# Side-chain replacements in an antibody Fv against the YfhG lipoprotein

The antibody Fv considered here covers a surface of helices and loops on the YfhG lipoprotein from Kushneria. A helix bearing glutamine and tyrosine runs through the site, with acidic residues and an arginine beyond its end and loops from earlier in the chain alongside.

Target sequence: MRYRFLPWLCAALLLLGGCQANQTQQTTGIQCYTHGIPTLVDNGCMLPTWVAFGLKSQTADDGWRDQVLQYMDGDTLREKLVRATALAWGDAEHWEEASRLFENNIDQAPVGIRPLLEQWQGGLAQRRHMQDSSQRQGEDTAELKAHIKRLRQENDRLSAKLDALTAIEESMNQRRSSP

Starting design: VH: EVQLVESGGGLIQPGGSLRLSCAASGLTISSVAMSWVRQAPGKGLEWVSVIVISGKTSYADSVKGRFTISRDNSKNTLYLQMNSLRAEDTAVYYCARVSLSNESWGQGTLVTVSS VL: DIQMTQSPSSLSASVGDRVTITCQASQDGLNLLNWYQQKPGKAPKLLIYDITSLKTGVPSRFSGSGSGTDFTFTISSLQPEDIATYYCQQGDLWKSTFGQGTRLEIK

In silico complex, binder last:
């Protein structure tokens, strides 16, 4: 069997949210611990552990995220890239910081994970762009609704004036026809 | 500056119970992961337990079912409840803040389990 | 479980000597390997974290290296104040294991 890494990567990608059971991903000849915070030690376990961490980051709650951020609160390359990843799938208020961490640090990452991190950076940029576009569209819609409301109020006012003038005209006609 | 101060150690008979305390200053205990590590006289360090920010806990196999780590956030204090104590639990017990680069340790408190 | 095999258990060296201590982990891809110094009657002091990173204030004569399952701690030129017991530690946030310790003495 010559697909030691491919089945492992596919299993890790297909096992979203299921890594809480202390299962060791097993491939022929290599056992990698994928339930922890990844390292930048450039060996055959680096890519699988970063993939598993990215998948966990996507499904984890805020409690897990806070633990990772507090634990990895220093200034090494590993710590910055781990924080970038954890923040990338957190609340939108943290996405600018995640983007900055990726932008400033990806080019220093080992080549074996750099394309993965670049894909994550690109996905984050796309999510930020989509959020900005939706926010602007919502603001434009609110302005249009306010304008429509003002026009309706003005039309009601003009219609009331027209009705009043019509009533005055009718009363004046009644006085002339009356003896 | 972070300071961790353990207390509650002493002499206890086998089968007894004891609760250790770790009072923290300079950090908020609910905002960090905290651990207990012990060292038997003349022996090496042995990790005992951790409580993480969410409140989830983990234990060394040697103490599972007998020891309970907990914290009281209003008192900013970490605890280790030790039940069914055995002679092999005799050790200096340290509390520590768990961080990759910013770890802090207390001075330790001695627990002696002897008849 | 993570197991750490540290060697040697004790070591005697002269001032100025290069000192090497090793740890072997039972699993590859683990997150942390730290090195601690402990002097008698004191709490352990972190010297090296994340395999190679020196803690602030630690002299440059201390270094760490390694990858996979094999890790090395080195004192490039032993000083009298380096008499201590040294421990490696490996684990993640949820579980941790210390090596057995290496007692270092000056001849």

Residues are numbered sequentially along each chain. All structures are modeled, and every effect on binding is a prediction drawn from them rather than a measurement. Each round modifies the best design so far, called the reference, and is compared with it.

## Round 1: heavy-chain R97L/S99Y

With heavy-chain R97L/S99Y, the binder is predicted to fall far short of the starting design, which remains the reference. In CDR-H3, Arg97 originally forms a salt bridge with target Asp73, while Ser99 only grazes the surface. The variant cannot be placed reliably on the target, so the lost charge pair is a plausible but unconfirmed cause.

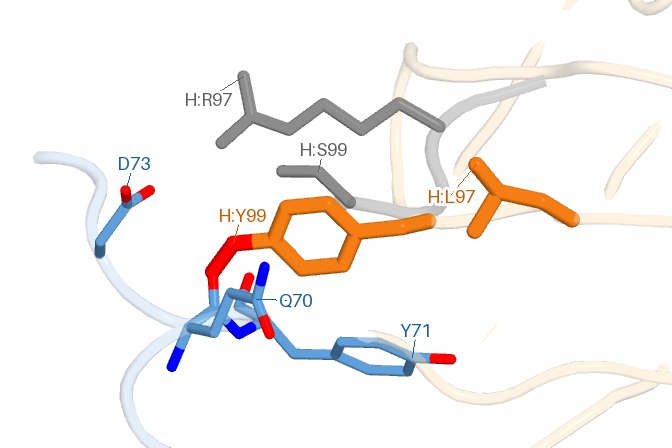
Heavy-chain R97L/S99Y near target Gln70, Tyr71 and Asp73, with old side chains in gray, new ones in orange and target residues in blue. These views use one predicted model apiece and draw its polar contacts as dashes; the text follows the consensus of the predictions, so the two can differ.

## Round 2: heavy-chain L100I and light-chain D50E

In the models, heavy-chain L100I with light-chain D50E appears to compromise binding severely, and both are discarded. Heavy-chain Leu100 makes a backbone hydrogen bond with target Tyr71 and rests against Tyr71, Met72 and Glu79, while light-chain Asp50 pairs with target Arg78. The replacements preserve chemical character but alter branching or reach, suggesting that shape matters, although the variant's binding mode is too uncertain to interpret.

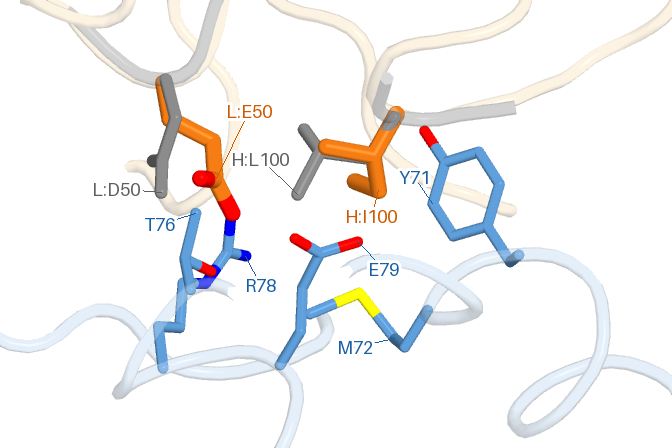
Heavy-chain L100I and light-chain D50E beside target Tyr71, Met72, Arg78 and Glu79.

## Round 3: heavy-chain V52Y and light-chain L32A

For heavy-chain V52Y with light-chain L32A, the computed verdict is stronger binding, and the variant becomes the reference. Heavy-chain Val52 touches target Gln67, whereas the larger tyrosine also reaches Gln70. Light-chain Ala32 gives up most of leucine's contact with target Tyr71. The Fv shifts, bringing light-chain Trp94 against target Gln67. Either broader helix coverage or room to settle could explain the gain.

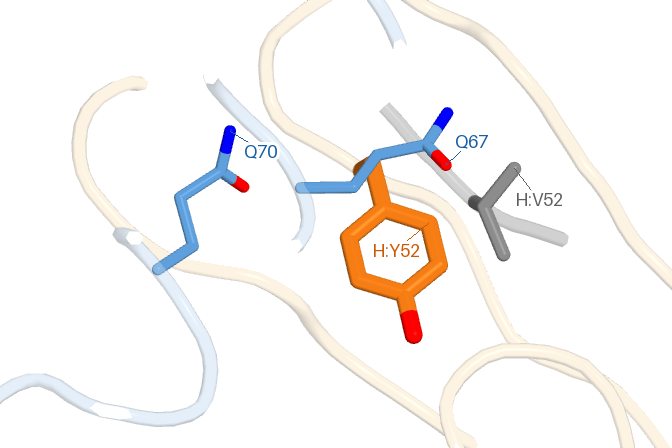
Heavy-chain V52Y beside target Gln67 and Gln70.

## Round 4: heavy-chain V32T and light-chain K95N

With heavy-chain V32T and light-chain K95N included, the binder is expected to outbind the reference, and both are carried forward. Threonine resembles valine in size but has a hydroxyl, and heavy-chain Thr32 turns a marginal contact with target Gln70 into packing and a hydrogen bond. Light-chain Asn95 brushes target Tyr33, where lysine had no stable partner. The Fv moves again, and the backbones of heavy-chain Ile53 and Val98 now bond to target Gln67 and Gln70, respectively. Neither replacement can be credited alone.

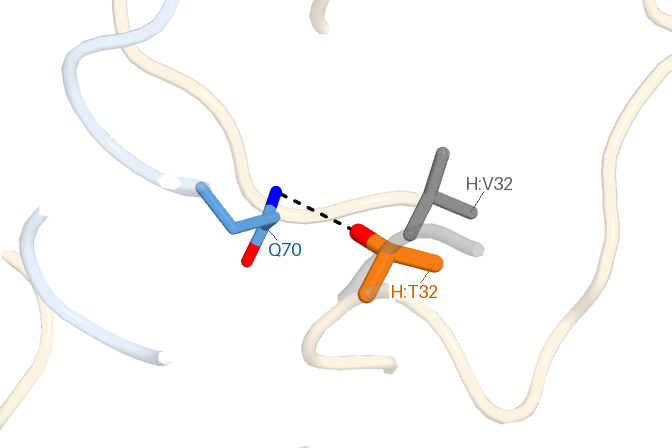
Heavy-chain V32T beside target Gln70.

## Round 5: heavy-chain S101M

According to the calculation, heavy-chain S101M appears to boost binding, and it joins the reference. Serine's hydrogen bond to target Glu79 gives way to methionine packing against Thr76 and Glu79. The long, flexible side chain probably gains more by covering their nonpolar portions than serine gains from a bond that competes with water.

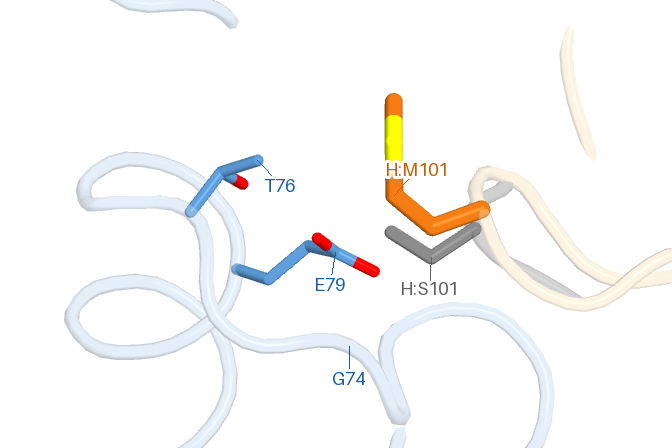
Heavy-chain S101M near target Gly74, Thr76 and Glu79.

## Round 6: light-chain G91R

The change is light-chain G91R, and the predicted effect on binding is neutral, so the reference stands. Glycine and arginine alike only skim target Tyr71. The added charge finds no partner on the target, which may be why it brings no benefit.

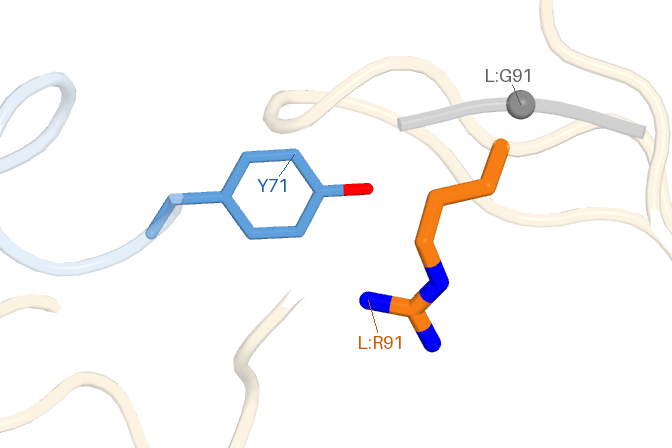
Light-chain G91R beside target Tyr71.

## Round 7: heavy-chain R97I/V98I

A binder carrying heavy-chain R97I/V98I is predicted to underperform the reference by a wide margin and is set aside. Ile97 cannot reproduce arginine's salt bridge to target Asp73. Ile98 still lies against target Tyr71 but loses its backbone bond to Gln70, and heavy-chain Ala33 and Ile53 also lose their backbone bonds to the helix. The penalty may reflect both the missing charge and this loosened network.

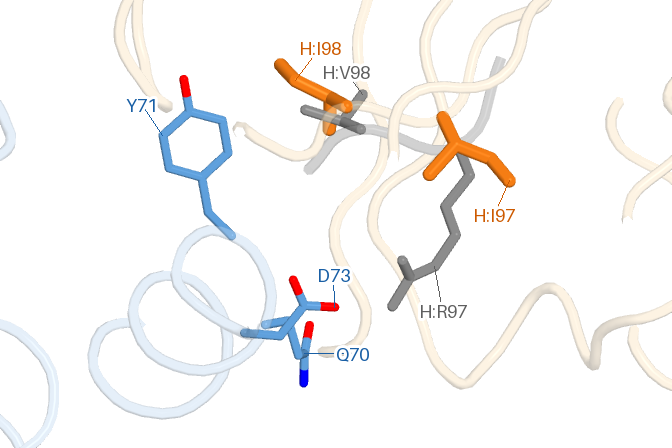
Heavy-chain R97I/V98I near target Gln70, Tyr71 and Asp73.

## Round 8: heavy-chain Y52W/L100S

As modeled, heavy-chain Y52W/L100S appears neutral and is not adopted. Trp52 adds contact with target Gln70. Ser100 keeps the backbone bond and packing with target Tyr71, but trades leucine's packing against Met72, Arg78 and Glu79 for hydrogen bonds to Tyr71 and Glu79. As the Fv shifts, heavy-chain Thr32 and Ala33 lose their bonds to target Gln70, so gains and losses seem to cancel.

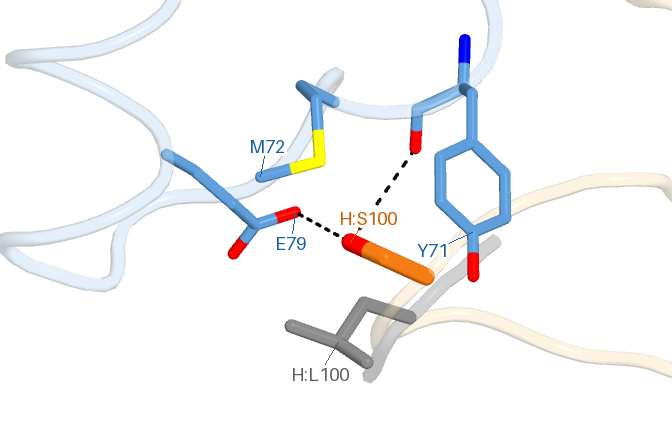
Heavy-chain L100S near target Tyr71, Met72 and Glu79, with the old binder superposed on the new pose.

## Round 9: light-chain N95L

For light-chain N95L, the computed verdict is essentially unchanged binding, and asparagine stays. In the current reference, Asn95 hydrogen-bonds to target Tyr33, whereas leucine packs against it. Tyrosine offers both a hydroxyl and a ring, and apparently accepts either partner.

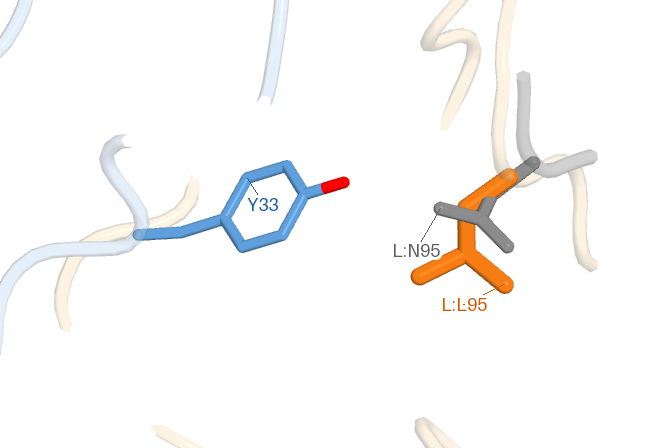
Light-chain N95L beside target Tyr33.

## Round 10: light-chain A32L/G91A

With light-chain A32L/G91A, the binder is expected to trail the reference badly, and the pair is dropped. Leu32 regains contact with target Tyr71, while Ala91 makes no lasting contact. The Fv repositions, gaining a salt bridge from heavy-chain Lys56 to target Asp61 but losing backbone bonds to target Gln67 and Gln70. Together with round 3, this suggests that bulk at light-chain position 32 encourages a poorer orientation, though neither round isolates it.

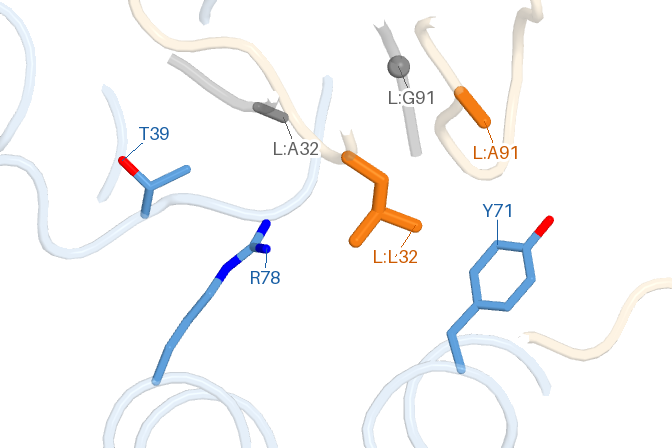
Light-chain A32L/G91A near target Thr39, Tyr71 and Arg78.

## Round 11: heavy-chain S99V/M101Y

In the prediction, heavy-chain S99V/M101Y appears to weaken binding greatly, leaving the reference in place. Valine lacks the hydroxyl with which Ser99 can now bond to target Asp73, and the rigid Tyr101 scarcely meets target Thr76 and Glu79, which methionine covers. The Fv shifts, and heavy-chain Arg97 and Asn102 also lose their bonds to Asp73. Stripping this carboxylate of its partners is a likely cost.

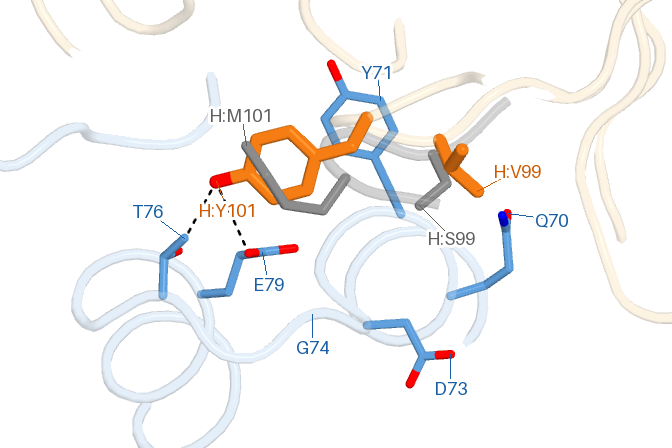
Heavy-chain S99V/M101Y near target Tyr71, Asp73, Thr76 and Glu79.

## Round 12: heavy-chain T32V

The reversion heavy-chain T32V is computed to be neutral for binding, and threonine is retained. Valine loses the hydrogen bond and packing with target Gln70, and nearby backbone bonds to the helix also disappear, so the contacts do not explain the tolerance. The gain in round 4 may therefore owe more to removing light-chain Lys95, although the background has since changed.

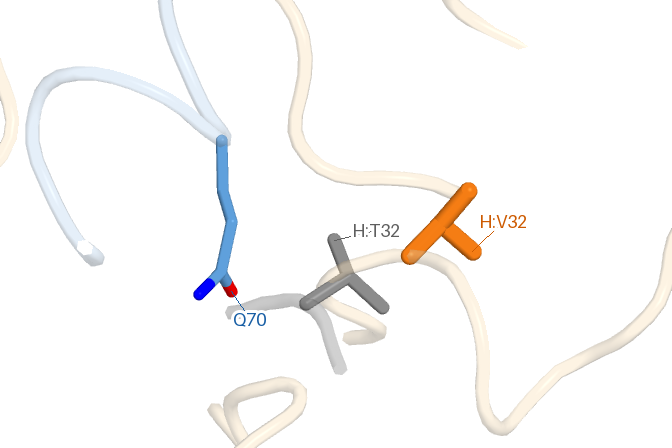
Heavy-chain T32V beside target Gln70.

## Round 13: heavy-chain T32V/I53R

With heavy-chain T32V/I53R, the binder is predicted to track the reference closely and does not displace it. Val32 again lacks the bond to target Gln70. Arg53 gains a salt bridge with target Asp66, gives up isoleucine's packing against Gln67 and moves its backbone bond to Gln70. Since T32V alone is neutral, arginine seems to add little, perhaps because pairing the charges requires shedding water.

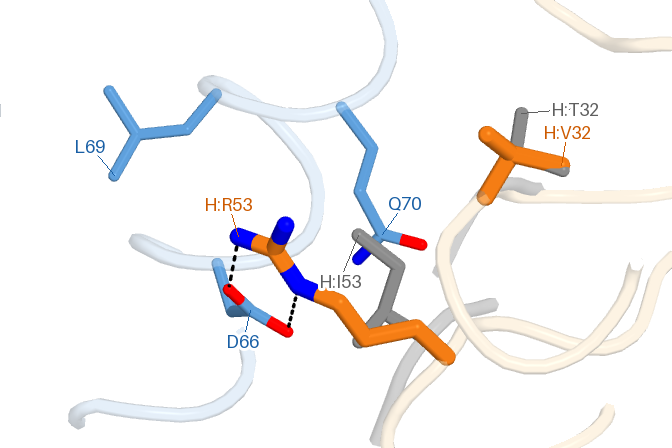
Heavy-chain T32V/I53R near target Asp66, Leu69 and Gln70, with the old binder superposed on the new pose.

## Round 14: light-chain D50T/L93T

According to the models, light-chain D50T/L93T appears to impair binding sharply and is not kept. Thr50 still touches target Thr39 and Arg78 but cannot form aspartate's salt bridge. In the shifted complex, Thr93 meets target Tyr33 instead of leucine's patch of Gln67, Val68 and Tyr71. Lost charge pairing and lost hydrophobic burial could each contribute.

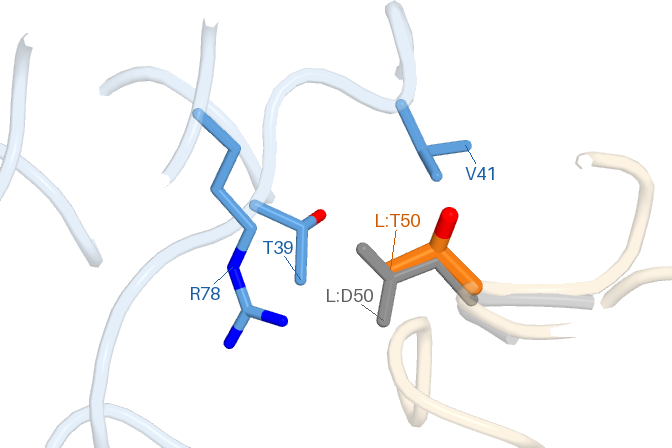
Light-chain D50T near target Thr39, Val41 and Arg78, with the old binder superposed on the new pose.

## Round 15: heavy-chain R97L and light-chain D92Y

For heavy-chain R97L with light-chain D92Y, the predicted verdict is a strongly destabilized complex, and the reference holds. Leucine removes the charge facing target Asp73, while tyrosine replaces a compact aspartate that bonds to the backbone of target Ile37 and touches Tyr71. No dependable placement emerges for the variant, so the cause remains uncertain.

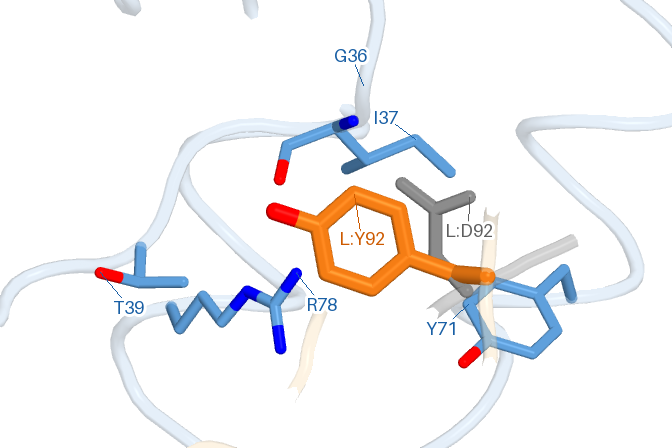
Light-chain D92Y near target Ile37, Tyr71 and Arg78, with the variant superposed on the earlier design's pose.

## The resulting design and what the target favors

The best design is that of round 5, combining heavy-chain V32T/V52Y/S101M with light-chain L32A/K95N. It is predicted to bind far better than the starting design, and its interface is modeled with confidence.

Final design: VH: EVQLVESGGGLIQPGGSLRLSCAASGLTISSTAMSWVRQAPGKGLEWVSVIYISGKTSYADSVKGRFTISRDNSKNTLYLQMNSLRAEDTAVYYCARVSLMNESWGQGTLVTVSS VL: DIQMTQSPSSLSASVGDRVTITCQASQDGLNALNWYQQKPGKAPKLLIYDITSLKTGVPSRFSGSGSGTDFTFTISSLQPEDIATYYCQQGDLWNSTFGQGTRLEIK

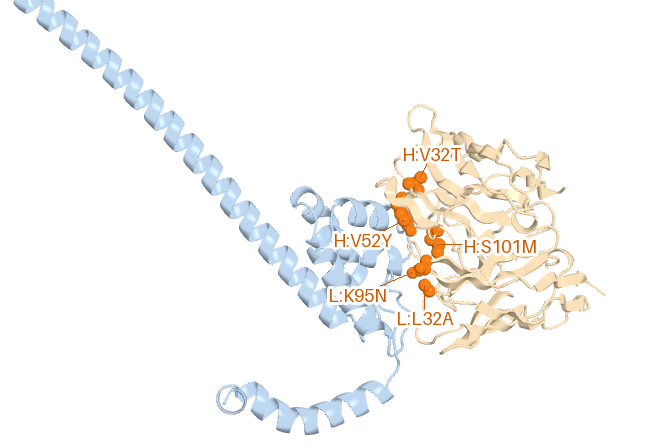
The final complex, with the target in pale blue, the binder in pale orange and side chains that differ from the start as orange spheres.

The predictions favor a binder that complements the target's charges and surrounds its Tyr71. Heavy-chain Arg97, supported by the small polar Ser99 and Asn102, engages target Asp73, and light-chain Asp50 pairs with target Arg78. Heavy-chain Val98 and Leu100 and light-chain Leu93 supply nonpolar packing around Tyr71. The clearest single preference is for methionine over serine at heavy-chain position 101, against target Thr76 and Glu79.

Paired replacements also point toward an aromatic residue at heavy-chain position 52, a small one at light-chain position 32 and an uncharged one at light-chain position 95. Heavy-chain positions 32 and 53 are more permissive, and position 100 accepts serine, at least alongside Trp52, with its backbone bond intact. Although every large loss involves two replacements, the predictions argue against hydrophobic residues at heavy-chain positions 97 and 99, changes to light-chain Asp50, and renewed bulk at light-chain position 32.